# Editing a nanobody against 4a-hydroxytetrahydrobiopterin dehydratase

The target was 4a-hydroxytetrahydrobiopterin dehydratase from a Nitrospirota bacterium.

Target sequence: METAMDSGWIESGSAIEREFTFSSYLDGAKFAATVAEKAEEVAHHPDIVIGYKKVKIITTTHDRGDTVTQKDINLANEIDTLYQAG

Starting nanobody, numbered sequentially along the chain: QVQLQESGGGLVQPGGSLRLSCAASGSISRIGIMGWYRQVPGKERELVATILRNGNTDFADSARGRFTISRGNAKNTVYLQMNNLKPEDTAVYYCWSISRGPDGGQTWGQGTQVTVSS

Predicted complex (target, then binder):
């Protein structure tokens, strides 16, 4: 069985990123806040970019020389779950 | 669409070496991150190694120092050199990739069995 990580996650430089879309700017901002709370829980923090009706999330592991580790994959899966629940 | 095909698995004695290969076909220009997971029956898949398109790598603690990962010239192949193999390395090894293009997503191979046994 494939993992839950959505097809929207792509490699970008030394990171993986995904853009999420919303029906309103406010819904995007609320999603971003929920992602930030998850990041604090797991002690792994992405860049969160709030645009108009979209949120881009970028995750990499800086203390491993800017590469993608299990921490990034796990965080991506958690974020996908948060998006699907909203 | 990308397809991944592993090869190189087999039976090896403790202390031995194996080299796994993974070849991608299809939309190969969109292949970004490549890497390897492994799965022991009854357990979840474990990330073993990653290699980004720019050459950056990472390894699970259980593999660090014994395994190396490298990537072919066209970026559509990946190799896992496994040295000093131990019985606990016995698993099905899956090639895995993440796209670098707007057609995002991850792709899995069918897996190749590695058995380390005396």
């Amino acid at each position: 069985m494939e993992t839950a990580m959505d097809s929207g996650w792509i490699e970008s430089g030394s990171a993986i990123e995904r853009e999420f879309t919303f029906s309103s700017y406010l819904d995007g901002a609320k999603f971003a806040a929920t992602v930030a709370e998850k990041a604090e829980e797991v002690a792994h923090h992405p860049d969160i970019v709030i645009g108009y009706k979209k949120v881009k999330i970028i995750t990499t592991t800086h203390d491993r020389g800017d590469t993608v580790t299990q921490k990034d994959i796990n965080l991506a899966n958690e974020i996908d779950t948060l998006y699907q629940a909203g | 669409q990308v397809q991944l095909q592993e090869s190189g698995g087999g039976l090896v004695q403790p202390g031995g070496s194996l080299r796994l290969s993974c070849a991608a076909s299809g939309s190969i220009s969109r292949i970004g991150i490549m890497g390897w997971y492994r799965q022991v029956p009854g357990k979840e898949r474990e990330l073993v190694a990653t290699i980004l398109r720019n050459g950056n790598t990472d390894f699970a603690d259980s593999a660090r120092g014994r395994f190396t990962i490298s990537r072919g010239n066209a970026k559509n192949t990946v190799y896992l050199q496994m040295n000093n193999l131990k019985p606990e390395d016995t698993a099905v090894y899956y090639c895995w990739s993440i796209s670098r293009g707007p057609d995002g997503g991850q792709t899995w191979g069918q897996g190749t069995q590695v058995t380390v046994s005396s």

All structures and changes in binding were predicted by computation, not measured.

## Round 1: Ile33Val + Leu52Phe

With Ile33Val + Leu52Phe, predicted binding ended up far worse than for the starting design, which remained the parent for the next round. Binder Ile33, in CDR1, had rested against target Glu11 and Val68, and Leu52, in CDR2, against target Ser14 and Val68. The variant could not be placed reliably on the target. Shrinking one neighbor of Val68 while enlarging the other may have spoiled a close fit, though either edit could have been responsible.

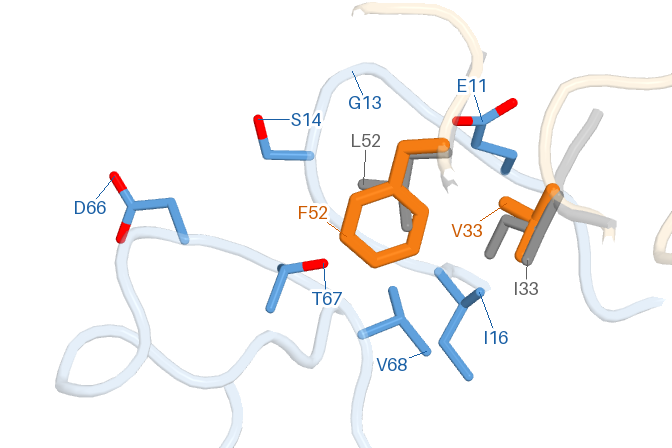
Ile33Val + Leu52Phe overlaid on the parent's pose, with old side chains gray, new ones orange and target residues, including Glu11, Ser14 and Val68, blue. These views use one predicted model apiece and draw its polar contacts as dashes; only those that persist from model to model count as bonds in the text.

## Round 2: Gly104Tyr + Gly105Asp

Gly104Tyr + Gly105Asp was predicted to be strongly unfavorable for binding and was dropped. In the parent, both CDR3 glycines formed backbone hydrogen bonds with target Ser7, and Gly105 also with target Trp9. No dependable complex emerged for the variant. An aromatic ring or a negative charge may have been hard to accommodate where the two backbones ran so close together.

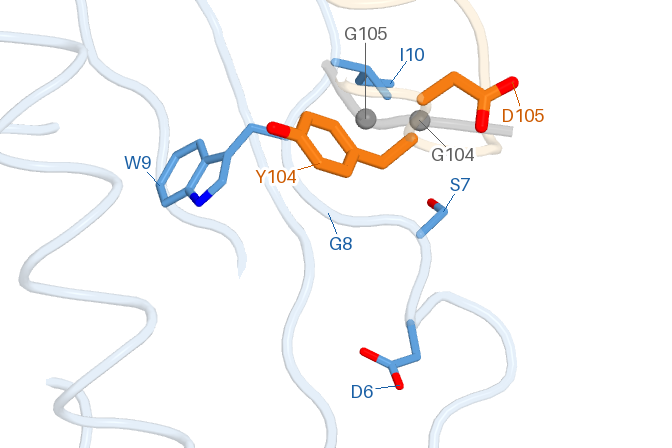
Gly104Tyr + Gly105Asp with target Asp6, Ser7 and Trp9.

## Round 3: Leu52Thr + Gly104Gln

The Leu52Thr + Gly104Gln change seemed to hurt modelled binding badly, and the parent stood. Binder Leu52 had covered target Ser14 and Val68, while Gly104 had bonded to the backbone of target Ser7. Threonine offers less reach and less nonpolar surface than leucine, and glutamine allows fewer backbone conformations than glycine. Either difference might have mattered, but the variant's position was too uncertain to tell.

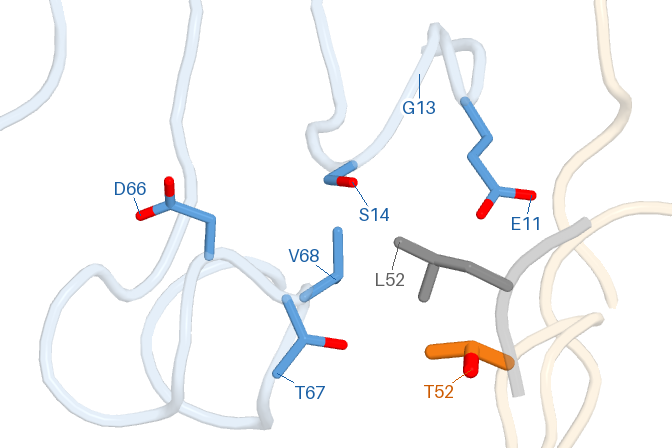
Leu52Thr with target Glu11, Ser14 and Val68.

## Round 4: Ile33Lys + Asn54Phe

The verdict on Ile33Lys + Asn54Phe was that predicted binding worsened sharply, so neither edit was kept. Lysine put a flexible, charged chain where binder Ile33 had met target Glu11 and Val68. Phenylalanine removed the amide of binder Asn54, a residue that had hydrogen-bonded to target Ser14. No credible binding arrangement resulted, suggesting that any attraction between the lysine and Glu11 fell short of offsetting the disruption.

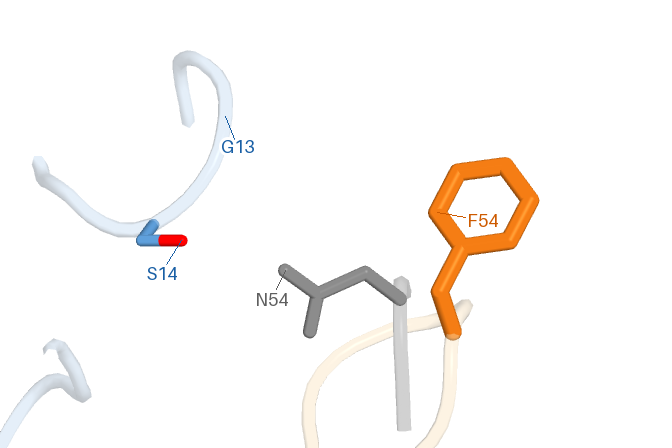
Asn54Phe overlaid on the parent's pose, with target Gly13 and Ser14.

## Round 5: Ile98Leu + Gly101Phe

Against the target, the Ile98Leu + Gly101Phe variant was predicted to perform better than the parent, and it became the new parent. In CDR3, Ile98 had nestled against target Met5, Ile10 and Ile16. Leucine kept those contacts and also reached target Trp9. Binder Phe101 only grazed target Ile10, as the glycine had, but neighboring Pro102 now settled against that residue.

Moving the branch point of side chain 98 plausibly improved its fit to this hydrophobic patch. The phenylalanine might also have helped shape the loop, and neither edit was tested alone.

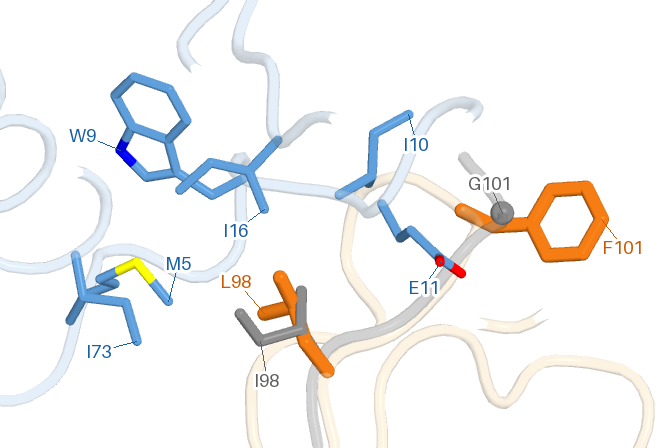
Ile98Leu + Gly101Phe with target Met5, Trp9, Ile10 and Ile16.

## Round 6: Ile33Gly

As for Ile33Gly, the binder ended up with far worse predicted binding, and isoleucine was retained. Glycine removed the side chain that had lain against target Glu11 and Val68, and the variant had no well-defined placement. This single edit showed that position 33 mattered in its own right, probably by filling space at the interface and perhaps by steadying CDR1.

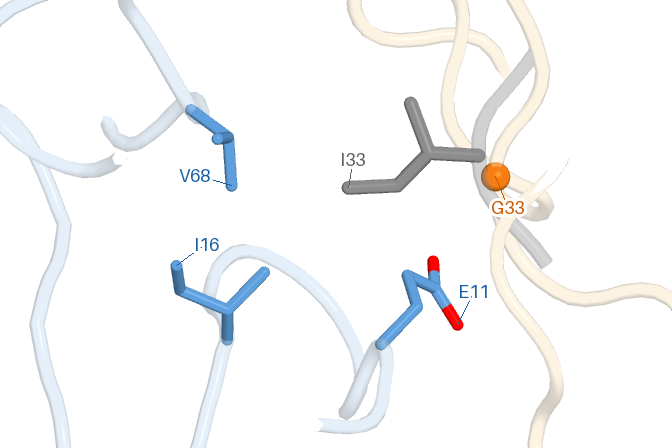
Ile33Gly with target Glu11, Ile16 and Val68.

## Round 7: Leu52Ala + Arg53Asn

Leu52Ala + Arg53Asn made a highly unfavorable match with the target in the prediction and was discarded. In this parent, Leu52 touched target Glu11, Ser14 and Val68, while binder Arg53 lay along Glu11 and hydrogen-bonded to it through the binder's backbone. The variant's contacts could not be established. Shortening two adjacent side chains may have stripped too much contact surface from CDR2.

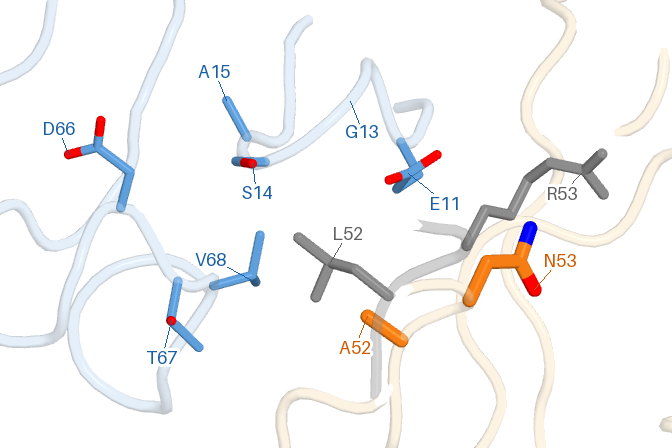
Leu52Ala + Arg53Asn with target Glu11, Ser14 and Val68.

## Round 8: Asp58Glu + Asp103Glu

The Asp58Glu + Asp103Glu change appeared to hurt computed binding and was not carried forward. In CDR2, Glu58 preserved the aspartate's salt bridge to target Arg64 and its contacts with target Thr67 and Thr69. In CDR3, Glu103 gained a backbone hydrogen bond to target Ser7, where Asp103 had lacked a steady partner.

Elsewhere, binder Arg45 came against target Glu2, but binder Asp61 lost its salt bridge to target Arg64. Although both edits conserved charge, a longer acid may have disturbed the arrangement around that arginine.

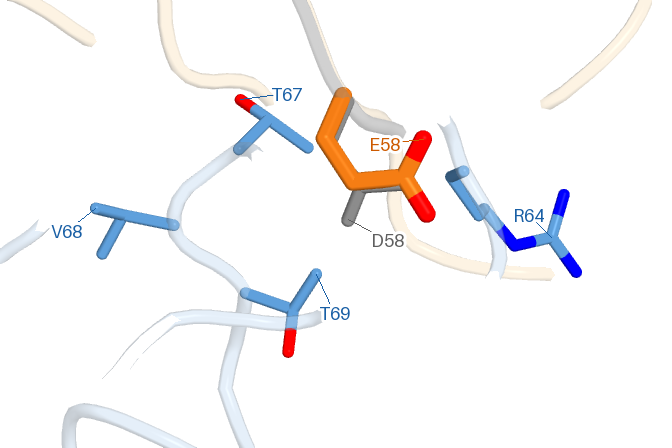
Asp58Glu with target Arg64, Thr67 and Thr69.

## Round 9: Leu52Gly + Leu98Arg

For Leu52Gly + Leu98Arg, the predicted verdict was greatly worsened binding, leaving the parent unchanged. Glycine deleted the binder side chain that met target Glu11, Ser14 and Val68. Arginine introduced a charge where binder Leu98 had sat among target Met5, Trp9, Ile10 and Ile16. No trustworthy complex was obtained. Both an empty space and a charge in nonpolar surroundings were plausible causes.

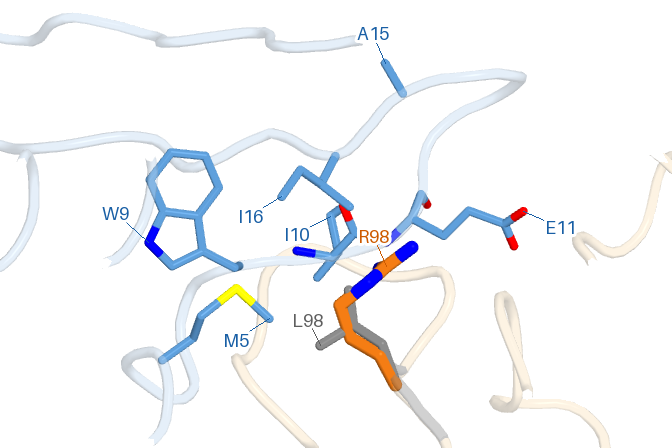
Leu98Arg overlaid on the parent's pose, with target Met5, Trp9, Ile10 and Ile16.

## Round 10: Arg100Tyr

Against the target, the Arg100Tyr variant performed far worse than the parent in the prediction and was set aside. Arginine and tyrosine alike only brushed target Ile10 and Glu11 from this CDR3 position, and binder Gln106 even gained a hydrogen bond to the backbone of target Thr3. The contacts did not explain the loss.

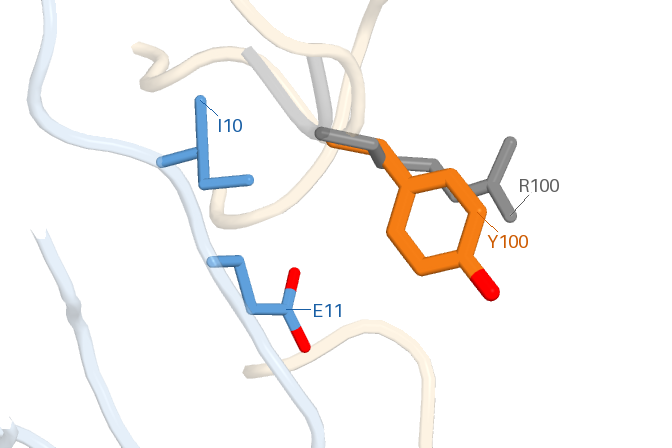
Arg100Tyr with target Ile10 and Glu11.

## Round 11: Leu52Ser + Asp103Tyr

With Leu52Ser + Asp103Tyr, modelled binding ended up far weaker, and both edits were dropped. The variant found no reliable seat on the target. A small, polar serine was unlikely to span target Glu11, Ser14 and Val68 as binder Leu52 had. Binder Asp103 had no lasting target contact to lose, but tyrosine there could have altered CDR3, so the loss could not be assigned to serine alone.

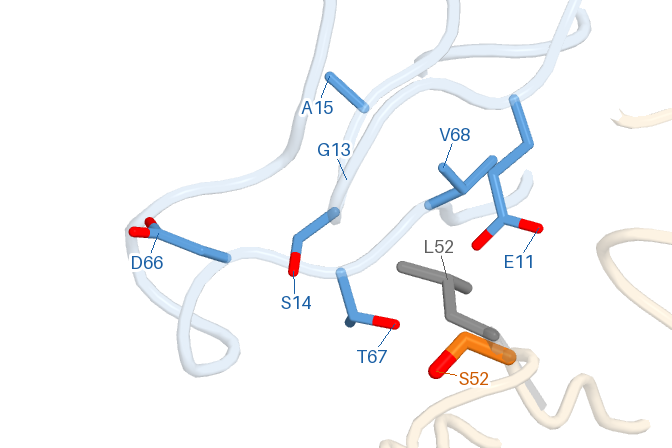
Leu52Ser with target Glu11, Ser14 and Val68.

## Round 12: Arg53Tyr + Thr57Gln

Arg53Tyr + Thr57Gln had essentially no effect on predicted binding, and the parent was kept. In CDR2, Tyr53 gave up the arginine's packing against target Glu11 but preserved the backbone hydrogen bond to it. Gln57, like the threonine, hardly reached target Thr67. Binder Trp96 gained contact with target Met5, while binder Asp58 lost contact with Thr67. Position 53 may have tolerated the swap because its hydrogen bond did not depend on the arginine side chain.

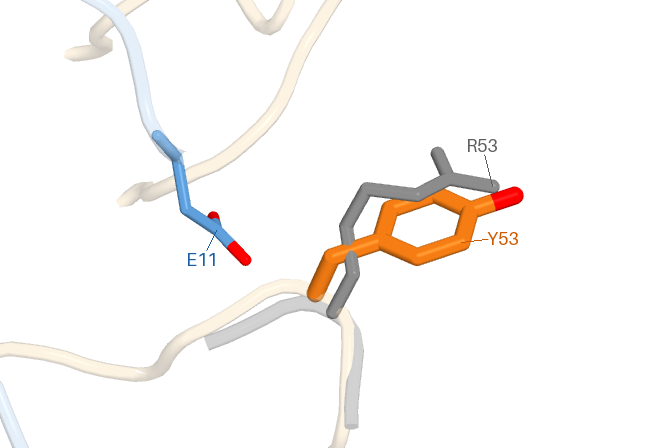
Arg53Tyr with target Glu11.

## Round 13: Leu52Gln + Ser99Pro

The Leu52Gln + Ser99Pro change seemed to help predicted binding, and both edits passed into the parent. Binder Gln52 gave up the leucine's contacts with target Glu11 and Ser14, lay against target Thr67 and Val68, and hydrogen-bonded to the Val68 backbone. Binder Asn56 gained packing and a hydrogen bond with Thr67. In exchange, binder Thr50 and Asn54 lost their hydrogen bonds to Val68 and Ser14, respectively, and binder Asp58 lost contact with Thr67.

In CDR3, Pro99 kept the serine's backbone hydrogen bond with target Glu11. Glutamine combines a fairly long reach with a polar tip suited to an exposed loop backbone, while proline may have stiffened CDR3 in a useful shape. Either or both could have produced the gain.

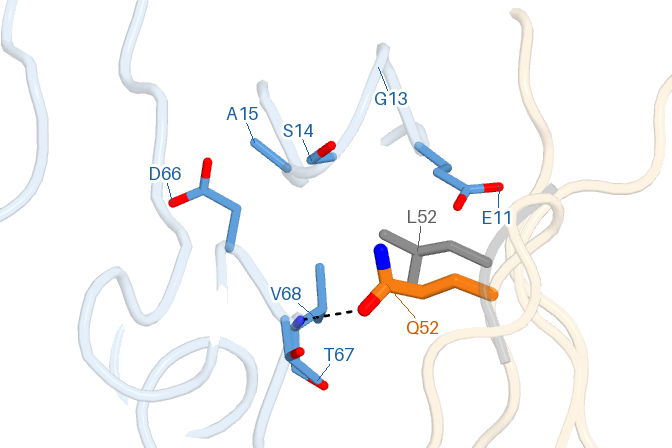
Leu52Gln with target Glu11, Ser14, Thr67 and Val68.

## Round 14: Pro102Thr

The verdict on Pro102Thr was that computed binding held about steady, and proline stayed. Threonine leaned on target Ile10 much as proline had, suggesting that this CDR3 contact could be made by a modest side chain without a ring.

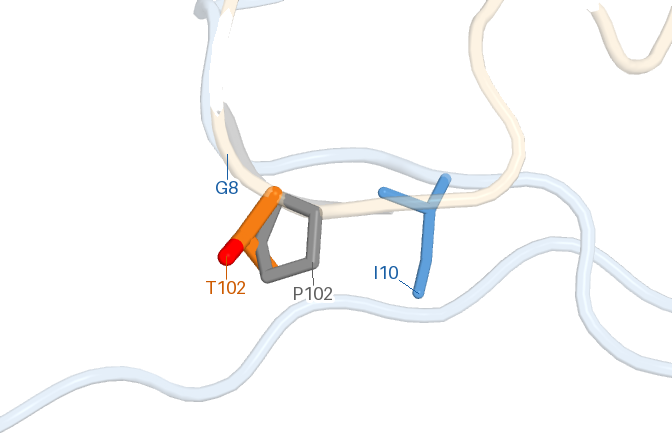
Pro102Thr with target Gly8 and Ile10.

## Round 15: Arg100Pro

Against the target, the Arg100Pro variant was predicted to perform far worse than the parent and was rejected. Binder Arg100 had only skimmed target Ile10 and Glu11, and proline skimmed Ile10 alone. Binder Phe101 gained contact with Ile10, but Glu11 lost both its backbone hydrogen bond with binder Pro99 and its packing with binder Arg53. Binder Asn56 also lost a hydrogen bond to the backbone of target Gly65.

Consecutive prolines may have distorted CDR3. Since tyrosine had also fared badly here, arginine itself may have contributed, perhaps through loop structure or longer-range attraction to Glu11.

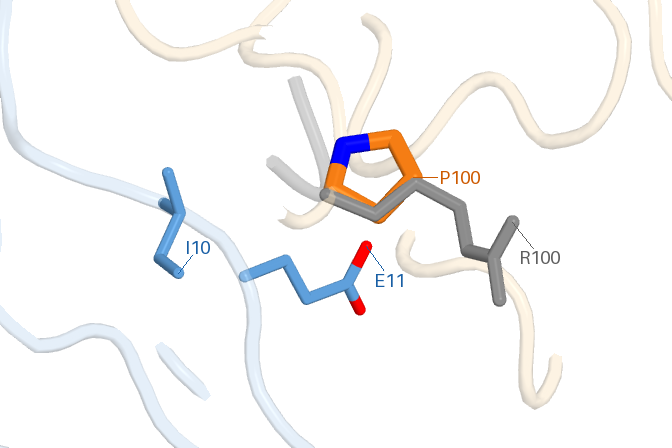
Arg100Pro with target Ile10 and Glu11.

## Round 16: Gly105Gln

As for Gly105Gln, the binder ended up with better predicted binding, and the edit was adopted. By this stage Gly105, in CDR3, made only glancing contact with target Ser7, and glutamine made no persistent target contact at all. The gains lay elsewhere: binder Tyr37 met target Ala4, while binder Arg45 and Gln106 hydrogen-bonded to the backbones of target Glu2 and Asp6, respectively. The benefit was probably indirect, perhaps from a loop conformation that better received the target's N-terminal segment.

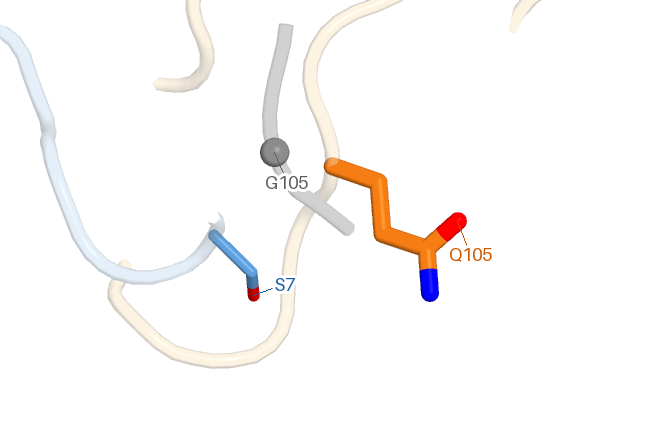
Gly105Gln with target Ser7.

## Round 17: Gln106Glu

Gln106Glu was computed to be strongly unfavorable for binding, so glutamine was retained. This CDR3 residue had rested on target Met5 and hydrogen-bonded to the backbones of target Ala4, Met5 and Asp6. With glutamate, the binder could no longer be positioned with confidence. Glutamate has nearly the same shape, but its charged side chain cannot donate hydrogen bonds, which probably made it a poor partner for backbone carbonyls near the acidic Asp6.

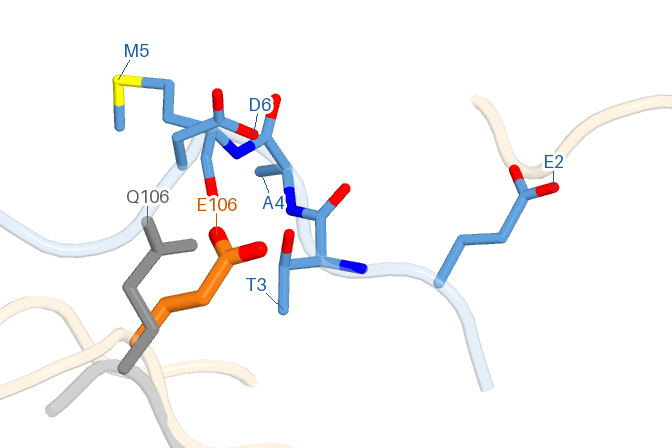
Gln106Glu overlaid on the parent's pose, with target Ala4, Met5 and Asp6.

## The best design

The best design came from round 16 and was predicted to bind far better than the starting nanobody, with a confidently modelled interface. It carried Leu52Gln + Ile98Leu + Ser99Pro + Gly101Phe + Gly105Gln.

Final sequence: QVQLQESGGGLVQPGGSLRLSCAASGSISRIGIMGWYRQVPGKERELVATIQRNGNTDFADSARGRFTISRGNAKNTVYLQMNNLKPEDTAVYYCWSLPRFPDGQQTWGQGTQVTVSS

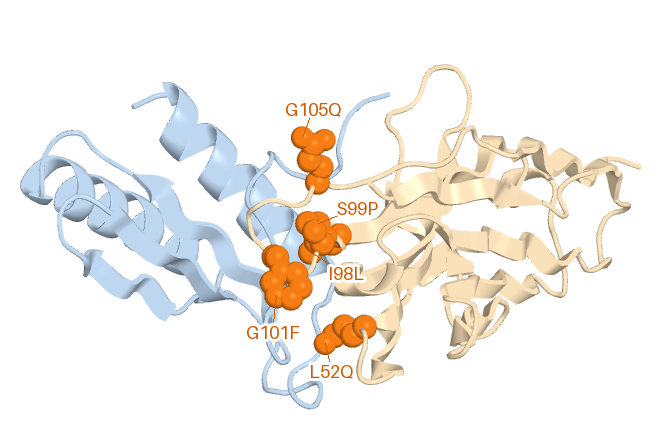
The whole final complex, with the target pale blue, the binder pale orange and side chains that differ from the start as orange spheres.

## What this target wants from a binder

The predictions favored aliphatic side chains at two binder positions: isoleucine at 33, against target Glu11 and Val68, and leucine at 98, against target Met5, Trp9, Ile10 and Ile16. Beside them, the backbones of binder residues 53 and 99 held Glu11.

Along the target's loops, the favored partners were largely polar. Binder Gln52 and Asn56 offered amides to the target stretch from Gly65 to Val68, and binder Asp58 paired with target Arg64. The target's N-terminal segment was held by the neutral amide of binder Gln106, together with Trp96 and framework residues Tyr37, Arg45 and Trp108, and glutamine at binder position 105 seemed to help indirectly. Leu98 was favored in combination with Phe101, and Gln52 with Pro99, so their separate contributions remained unknown.

In the binder, the predictions argued against removing the side chain at 33, placing an acid at 106, or exchanging Arg100 for tyrosine or proline despite its scant contact. Less certainly, because the edits came in pairs, they disfavored small or aromatic residues at 52, a positive charge at 33 or 98, a longer acid at 58 and replacement of Gly104. The swaps tried at 57 and 102, and tyrosine at 53, were tolerated without predicted gain.